Shaping a nanobody against 4-phosphopantoate--beta-alanine ligase

The surface this nanobody covers on 4-phosphopantoate--beta-alanine ligase is built from helices and neighboring loops, with alanine, leucine and methionine lying among charged side chains.

The target sequence is: MAATTRMSLSGTSHVTLPPEDHPRYKSLMAREKLVEAADAVARQGLIAHGRGEAFDYLLGEQTCPPAMDAIRAAASMMVGATNPVISVNGNVVALAAREIAHLSEVSGAKVEINLFHRTPERVAALTRMMGDAGVKALGENDDANIPGLTSERAKCCSDGIGSADVVLVPLEDGDRCRALVDMGKQVITIDLNPLSRTAQTAHVTIVDELTRCLPLLTESVRVGAEVEDFDNEKNLQKVIDFISDRLSRTD

The starting nanobody, numbered sequentially rather than by an antibody scheme, is: QVQLVESGGGLVQAGGSLRLSCAASGFTFRRYIMGWYRQAPGKQRELVAAISGQGITFYGDSVKGRFTISRGNAKNTVYLQMNSLSVEDTAVYYCARDAWDISGDDDDDDDDYWGQGTQVTVSS

Here is the predicted structure of the unmutated complex.
């Protein structure tokens, strides 16, 4: 029985590898190869913006089949929601404000500005930018808090995230994602790293590039996608297997 | 390494115009909101204008209608066209890539980056 005392760079825990004939052996080895590949791409300076963009290269810069399954599951959740909310940060506004506005229009979801380094000036500026993109965003009337977070990052709107049953949180950190789940919200995220805390914590994780997947999500909402049996952990494993298969073919 | 280099400052008479440029390097320019800030002597630094990667703009109330922010994503350059200048516009103007938030667990550098600034002086 072979044993390893160290695992992924994005998950820092002791992992003992099972024997090679154990059902989990291939999955654990695939994850370790994925971490090594992502780190190699980042070290080579191929992507200036960190490990997330390295994962997009590893995906082949495409919406992979398990990402499409997650898109349909996310759409089903948004269609079925009473109070769907899209939580956007500055990076989402910078990259995809118009795509978010279009998704909001089609889904009926409210858009709320939600920042890690929150100031009233930043919220006001992003709210105006979203307005110019086609949606009146919430954020300036921050009359509620997300339990489990501290200081300005905890603030939210009672009419938005506070009352939401489903929250889409693109490009979000793991602490905020956990806090929303702990509030009892159904959480959808978009994250290029299938191994991240955020990806592992959300109820549905779309492992895809933001501007590529948002039109697909909007179309899935428009057609009224219905998905009943989505398992996020299994779907994330399918993403890892997809990348692992690609790496094996290029060796 | 992130670098922001401003140019185009100078002395101008009231009612005149000036165009600032900022050359950016060391990051994927189109992914960030770029901003112009200014600081007059004895005053706090204030946001003048901002522009998203999709070209969506924001203006501070004191400059709206007179200033225009734009960007050339192919040239990694952000511009500030300043018209109808008054003495109150005298300040050091800074190009910035402001840390508006953190992108997921695979964070890019979240620090604020500022140029060295360019002086704009409006004569009465």
């Amino acid at each position: 029985m072979a044993a390893t005392t160290r695992m992924s760079l994005s998950g820092t825990s002791h992992v003992t590898l099972p024997p090679e004939d154990h059902p989990r052996y291939k999955s654990l080895m695939a994850r370790e190869k994925l971490v090594e590949a992502a780190d190699a791409v980042a070290r080579q300076g191929l992507i200036a913006h960190g490990r997330g963009e390295a994962f997009d290269y590893l995906l082949g810069e495409q919406t992979c089949p398990p990402a499409m399954d997650a898109i349909r599951a996310a759409a089903s959740m948004m269609v079925g929601a009473t109070n769907p909310v899209i939580s956007v940060n500055g990076n989402v506004v910078a990259l995809a404000a118009r795509e978010i506005a279009h998704l909001s229009e089609v889904s009926g979801a409210k858009v709320e500005i939600n920042l890690f380094h929150r100031t009233p000036e930043r919220v006001a500026a992003l709210t105006r930018m979203m307005g110019d993109a086609g949606v009146k965003a919430l954020g300036e009337n921050d009359d509620a808090n997300i339990p489990g977070l501290t200081s300005e990052r905890a603030k939210c709107c009672s009419d938005g995230i506070g009352s939401a049953d489903v929250v889409l949180v693109p490009l979000e950190d793991g602490d905020r994602c956990r806090a929303l789940v702990d509030m009892g919200k159904q959480v959808i995220t978009i994250d290029l790293n299938p191994l991240s805390r955020t990806a592992q914590t959300a109820h549905v994780t779309i492992v895809d590039e933001l501007t590529r997947c948002l039109p697909l999500l909007t179309e899935s909402v428009r057609v009224g996608a219905e998905v009943e049996d989505f398992d996020n952990e299994k779907n994330l494993q399918k993403v890892i297997d997809f990348i692992s298969d690609r790496l094996s073919r290029t060796d | 390494q992130v670098q922001l280099v401003e140019s185009g400052g100078g002395l101008v008479q009231a009612g005149g115009s000036l165009r600032l440029s900022c050359a950016a390097s060391g990051f994927t320019f189109r992914r960030y909101i770029m901003g112009w800030y200014r600081q007059a002597p004895g005053k706090q630094r204030e946001l003048v204008a901002a522009i998203s990667g999709q070209g969506i703009t924001f203006y501070g109330d004191s400059v709206k209608g007179r200033f225009t922010i734009s960007r050339g994503n192919a040239k990694n350059t952000v511009y500030l066209q300043m018209n109808s200048l008054s003495v109150e516009d005298t300040a050091v103007y800074y190009c910035a890539r402001d840390a508006w938030d953190i992108s997921g667990d695979d964070d890019d550098d979240d620090d604020d980056y500022w140029g060295q600034g360019t002086q704009v002086t409006v004569s009465s």

Every structure and outcome here is a model's prediction, not a laboratory measurement. Each candidate makes substitutions in the current lead, the best nanobody so far, mostly in its binding loops, CDR1 to CDR3.

We begin with Thr28 to Asn, Ile33 to Tyr and Ala99 to Trp. On the target, Thr28 hydrogen-bonds to His49, Ile33 rests against Ala94 and Met129, and Ala99 grazes His117. With these in place, predicted binding is weaker than for the starting design. No reliable pose emerges, though the added bulk may fit poorly.

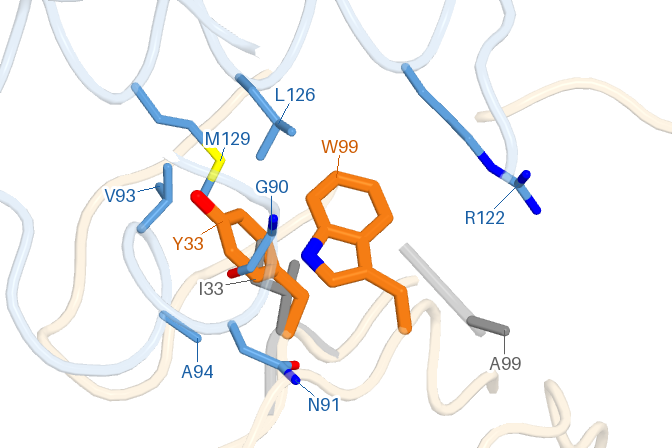
Ile33 to Tyr and Ala99 to Trp near target Ala94, Arg122 and Met129, with old side chains gray, new ones orange and target residues blue. Throughout, dashed lines are the polar contacts of just the one model drawn; the discussion ignores those that don't recur across predictions.

Next come Arg31 to Glu and Ser103 to His. Arg31 lies against target Glu53 and Leu95, while Ser103 brushes target Asn91 and Leu171. The model estimates that the pair diminishes binding. The pose is uncertain, but repulsion between the new glutamate and target Glu53 is plausible.

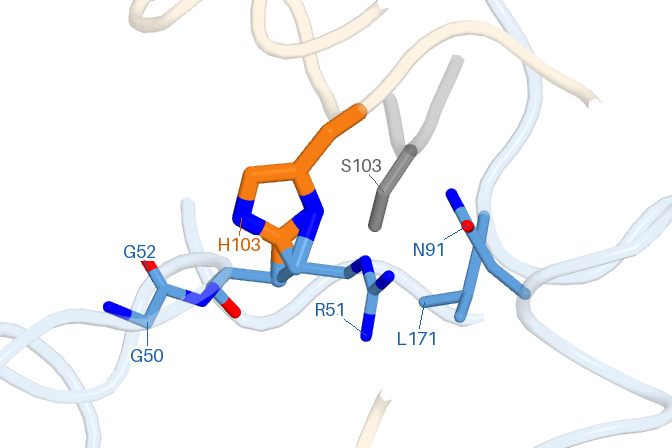
Ser103 to His near target Arg51, Asn91 and Leu171.

Ser103 to Gly is then paired with Tyr32 to Ser, replacing a ring that lightly touches target His49 and Ala94. This candidate is predicted to underperform the current lead. Its placement is unresolved, and the faint original contacts do not explain the loss.

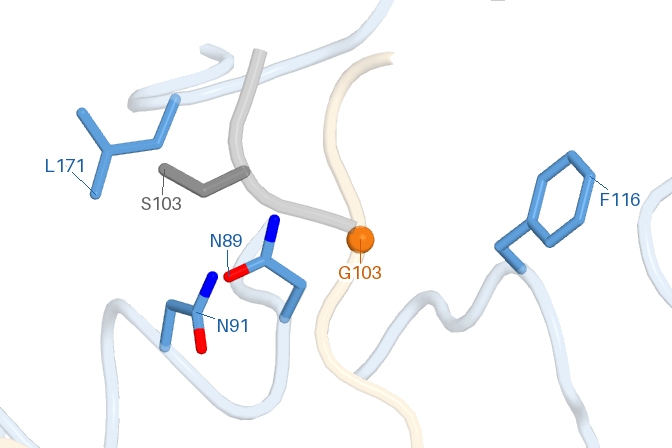
Ser103 to Gly near target Asn91, Phe116 and Leu171.

Tyr32 to Leu comes with Asp105 to Gln, whose aspartate makes a salt bridge to target Arg197 and a hydrogen bond to its backbone. The model expects binding to hold. There is no dependable pose, but the result suggests this charge is dispensable.

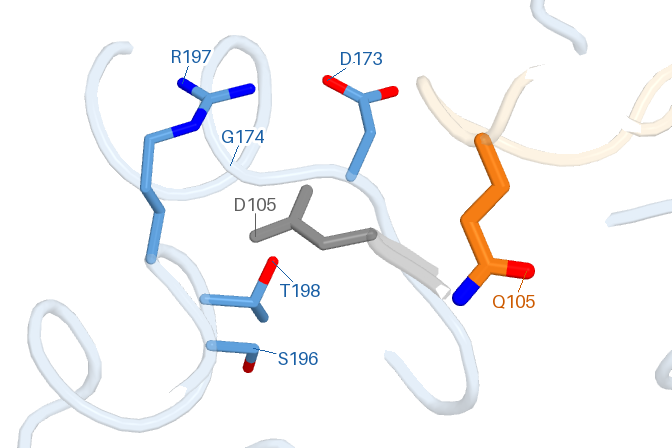
Asp105 to Gln near target Asp173 and Arg197.

Now consider Ser52 to Tyr and Asp101 to Leu. Ser52 sits against target Ala94. Asp101 contacts target Asn89, Leu115 and Phe116, hydrogen-bonding to the Phe116 backbone. Per the model, binding moves downward. The new geometry is unclear, though leucine's side chain cannot keep that bond and tyrosine may crowd the helix.

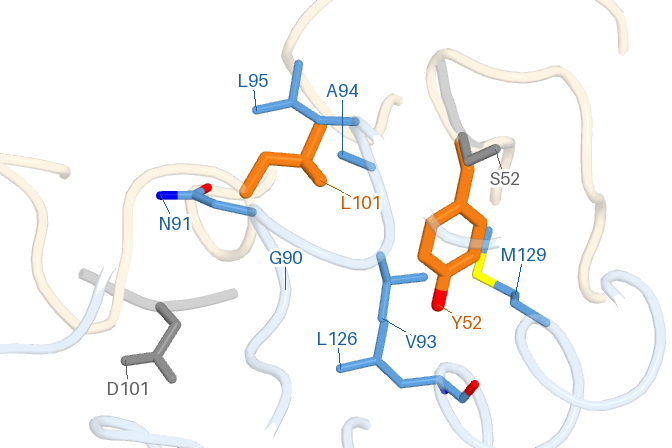
Asp101 to Leu and Ser52 to Tyr near target Asn91, Ala94 and Met129.

Still on the starting design, we take Phe58 to Tyr and Asp98 to His. Phe58 lies across target Ala125, Arg128 and Met129, and Asp98 forms a salt bridge with target Arg122. With both in place, predicted binding is stronger, and this becomes the current lead. Tyr58 keeps the same partners, while His98 has no stable contact. The hydroxyl may suit a partly polar surface, or the very acidic CDR3 may benefit from losing a charge.

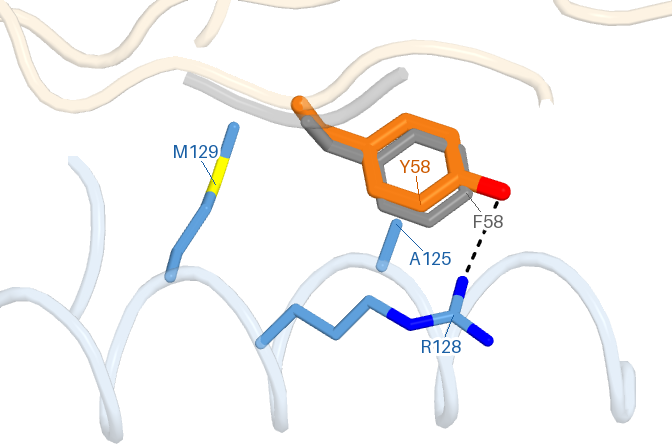
Phe58 to Tyr beside target Ala125, Arg128 and Met129.

The next candidate combines Gly26 to Phe, Thr28 to Tyr and Trp100 to Met. Gly26 has no regular partner, Thr28 now hydrogen-bonds to target Ala48 and Glu53, and Trp100 leans on target Arg122 and Leu126. The model estimates greatly diminished binding and cannot place the binder reliably. Losing the broad tryptophan ring is one possible cause.

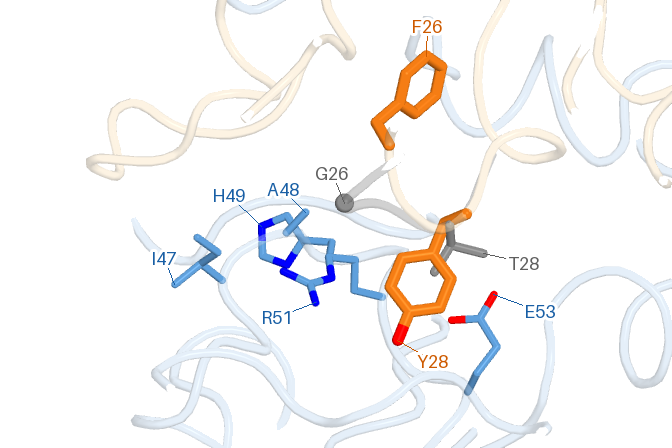
Thr28 to Tyr and Gly26 to Phe near target Ala48, His49 and Glu53.

Now take Ile56 to Val, Ile102 to Tyr and Asp111 to Tyr. Ile56 contacts target Arg98, Met129 and Ala133, Ile102 skims target Asn89, Asn91 and Leu171, and Asp111 has no lasting contact. In predicted binding this candidate far outperforms the current lead, and replaces it. Val56 adds target Asp132, Tyr102 meets target Phe116 and Asp173, and Tyr111 stays unengaged. Binder Thr57 gains hydrogen bonds to target Asp132, while Gly53 and Gln54 lose theirs to target Ala94 and Leu95. A resettled CDR2 and the new aromatic contact may both contribute.

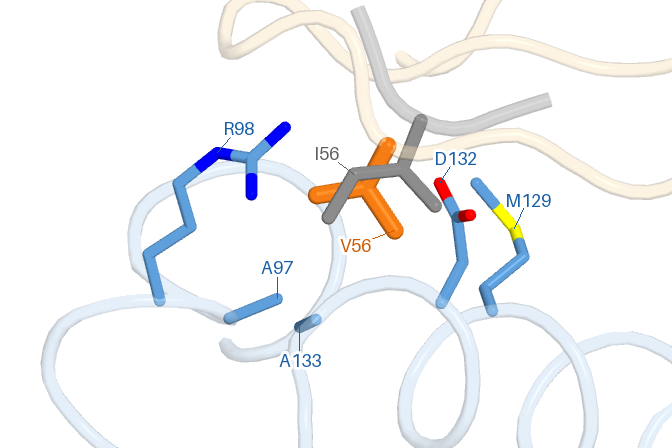
Ile56 to Val near target Arg98, Met129, Asp132 and Ala133.

Ile51 to Leu and Tyr59 to His follow. Ile51 grazes target Met129, and the Tyr59 backbone hydrogen-bonds to target Arg128. The model expects binding to rise, so both are carried forward. Each new residue touches its old partner only lightly. Elsewhere, binder Leu47 gains target Glu121, Trp100 trades target His49 and Asn91 for Gly90 and Arg122, and Asp101 loses a bond to target His117. The benefit therefore seems indirect.

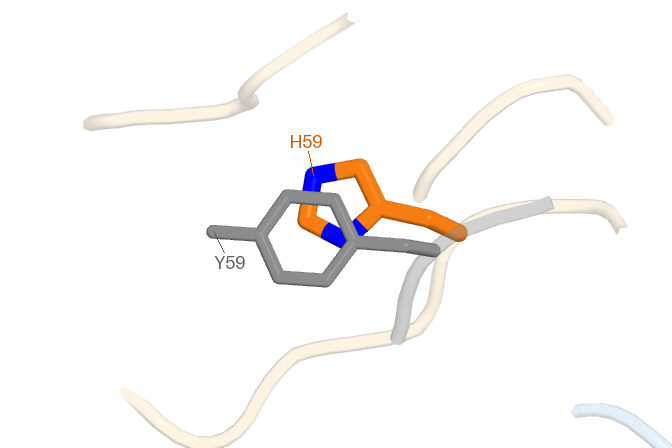
Tyr59 to His, with no target residue close enough to be drawn.

Ala50 to Gln and Asp101 to Val alter a faint contact with target Met129 and the hydrogen bond to target Phe116, respectively. Per the model, binding moves sharply downward. No trustworthy pose results, but valine, like leucine, lacks an acceptor for that bond.

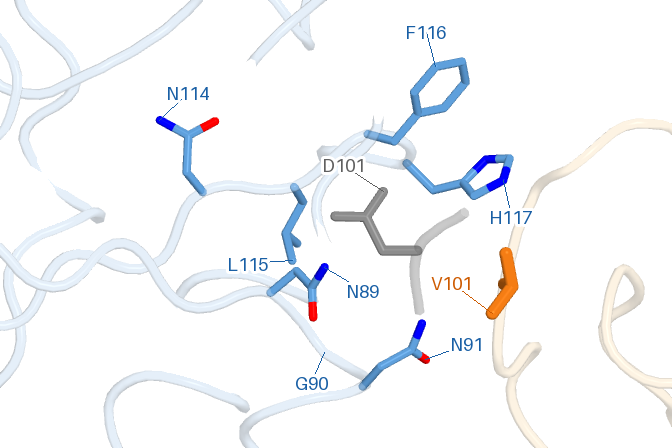
Asp101 to Val near target Asn89, Leu115 and Phe116.

Next are Gly104 to Ala and Asp106 to Tyr. Gly104 just reaches target Asp173, and Asp106 now has no steady partner. With these in place, predicted binding is much weaker. Ala104 brushes target Arg51 and Asp173, and Tyr106 remains unengaged. The pose shifts, gaining some contacts but separating binder Arg31 from target Glu53 and binder Leu47 from target Glu121. The loop may need glycine's flexibility.

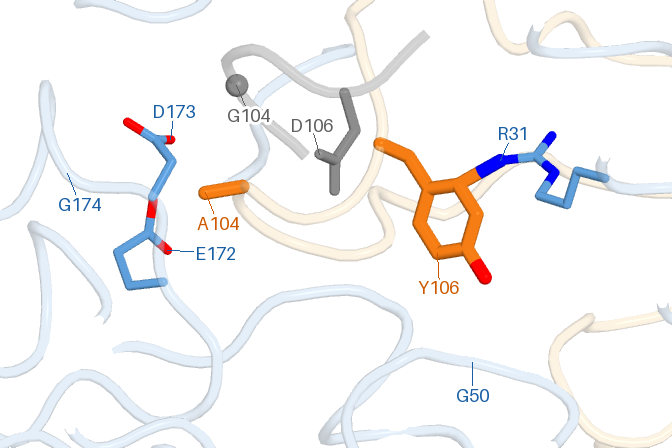
Asp106 to Tyr and Gly104 to Ala near target Glu172, Asp173 and Gly174.

Another candidate makes Asp101 to Phe, at the contact with target Phe116, and Asp108 to Thr, which has no regular partner. The model estimates that binding diminishes greatly. Phe101 gives up the aspartate's contacts for a backbone hydrogen bond to target Asn91, Thr108 adds none, and binder Leu47 leaves target Glu121. This target loop appears to prefer a small polar partner.

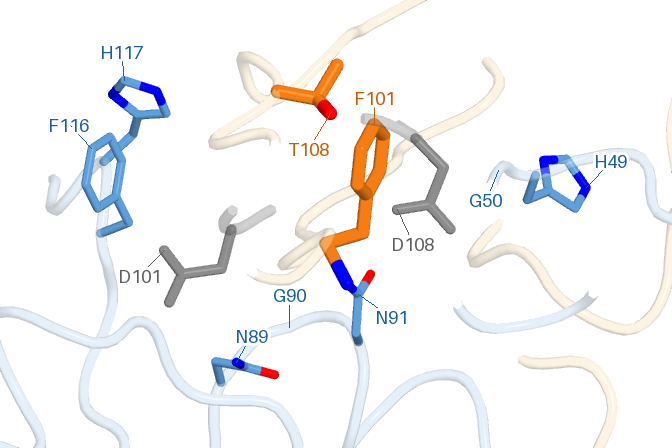
Asp101 to Phe and Asp108 to Thr, with target Asn89, Asn91 and Phe116.

Ala50 to Met and Asp106 to Gln revisit the light touch on target Met129 and an unengaged aspartate. This candidate is predicted to underperform the current lead by a wide margin. Met50 reaches target Ala125 and Met129 and Gln106 stays free, but binder Thr57 loses its backbone bond to target Asp132. The longer side chain may wedge CDR2 away.

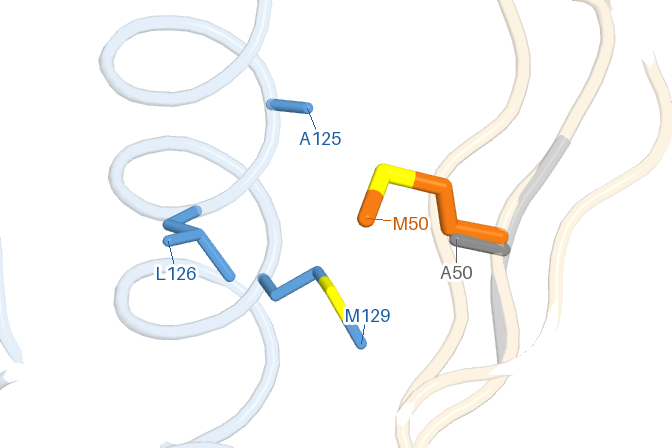
Ala50 to Met near target Ala125, Leu126 and Met129.

Consider Arg31 to Gly, Tyr58 to Val and Tyr102 to Leu. Arg31 forms a salt bridge with target Glu53, Tyr58 covers the helix around target Arg128, and Tyr102 meets target Phe116. The model expects binding to fall steeply. The pose is unsettled, but removing a charge pair and two rings probably strips away useful contact.

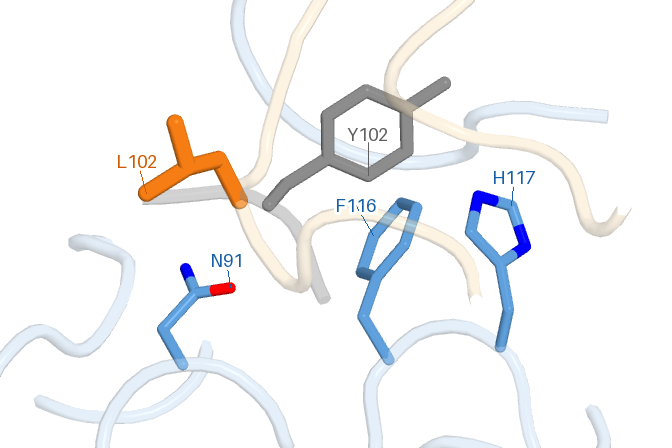
Tyr102 to Leu near target Asn91, Phe116 and His117.

Gly53 to Val, Tyr58 to Phe and Asp105 to Tyr change, in turn, a slight touch on target Ala94, that same helix contact and the salt bridge to target Arg197. Per the model, binding moves far downward. Without a reliable pose the cause stays open, although valine may strain the CDR2 turn.

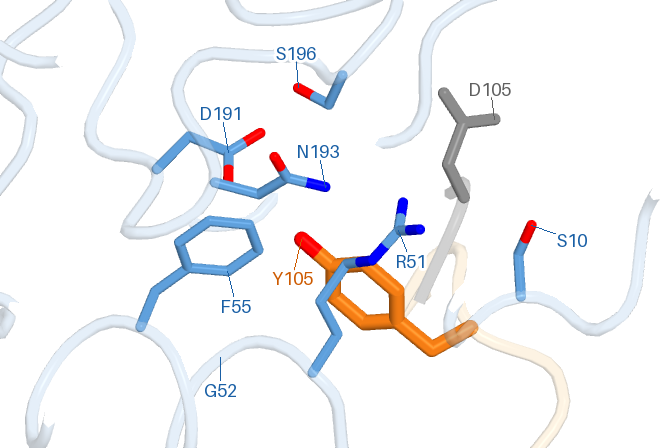
Asp105 to Tyr near target Arg51, Phe55 and Ser196.

Next we take Gln54 to Trp, His59 to Tyr and Asp108 to Tyr. Gln54 hydrogen-bonds to target Glu99 and the backbone of target Ala97 and Arg98. His59 skims target Arg128, and Asp108 is unengaged. With these in place, predicted binding is much weaker. The placement is uncertain, but tryptophan is unlikely to reproduce glutamine's bonds.

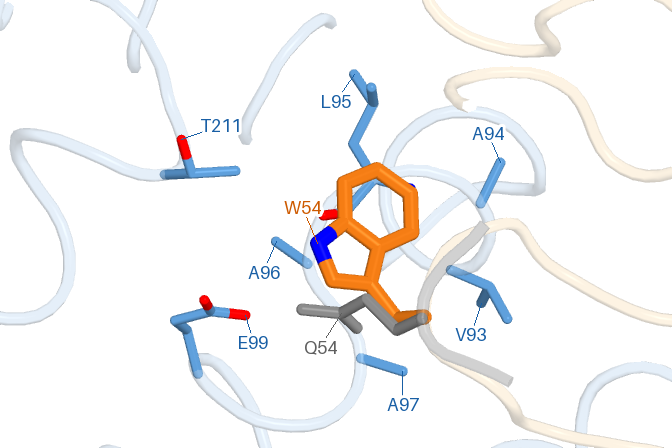
Gln54 to Trp near target Ala96, Ala97 and Glu99.

Tyr58 to Phe and His59 to Tyr restore two starting residues at positions touching target Arg128. The model estimates that this greatly diminishes binding. Phe58 keeps the ring contacts and Tyr59 regains its backbone bond, yet binder Leu47 and Gln54 lose packing against target Glu121 and Arg98, respectively. Tyr58, His59 or both may help set the binder's overall seating.

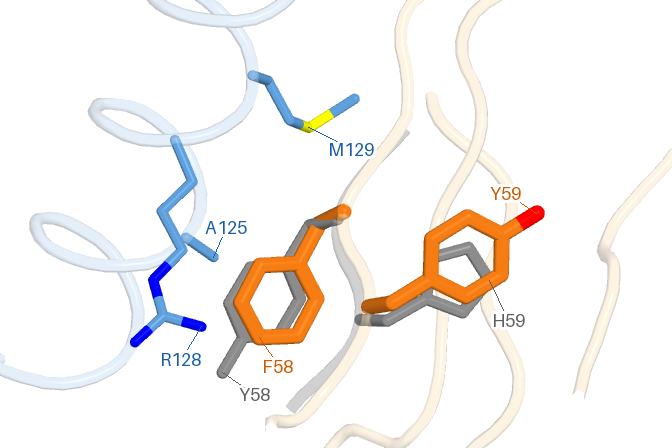
Tyr58 to Phe and His59 to Tyr near target Ala125, Arg128 and Met129.

The best design overall carries Ile51 to Leu, Ile56 to Val, Phe58 to Tyr, Tyr59 to His, Asp98 to His, Ile102 to Tyr and Asp111 to Tyr. Its interface is confidently modelled, and its predicted binding is far better than at the start.

Its sequence is: QVQLVESGGGLVQAGGSLRLSCAASGFTFRRYIMGWYRQAPGKQRELVAALSGQGVTYHGDSVKGRFTISRGNAKNTVYLQMNSLSVEDTAVYYCARHAWDYSGDDDDDDYDYWGQGTQVTVSS

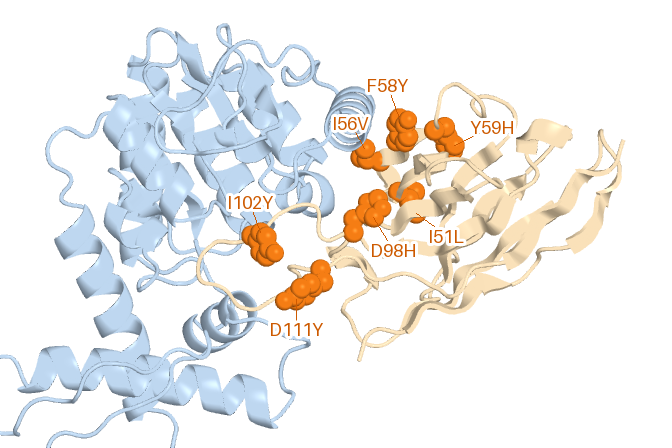
The whole final complex, with the target pale blue, the binder pale orange and side chains that differ from the start as orange spheres.

Against this target, the predictions favor compact hydrophobic side chains at binder positions 33 and 56, around target Met129, and aromatic rings at 58, 100 and 102, with Tyr58 accompanied by His59. They favor polar partners for exposed target backbone, supplied by Gln54 and Asp101, along with the Thr57 bond to target Asp132 and the Leu47 contact with target Glu121. Binder Arg31, Asp61 and Asp112 complement target Glu53, Arg128 and Arg122, while the charge at 105 looks negotiable.

The predictions disfavor hydrophobic replacements for Asp101 and, more tentatively, added bulk at binder positions 50, 52, 53, 54 and 104. Since every candidate changes several residues, each preference for a single position remains an inference.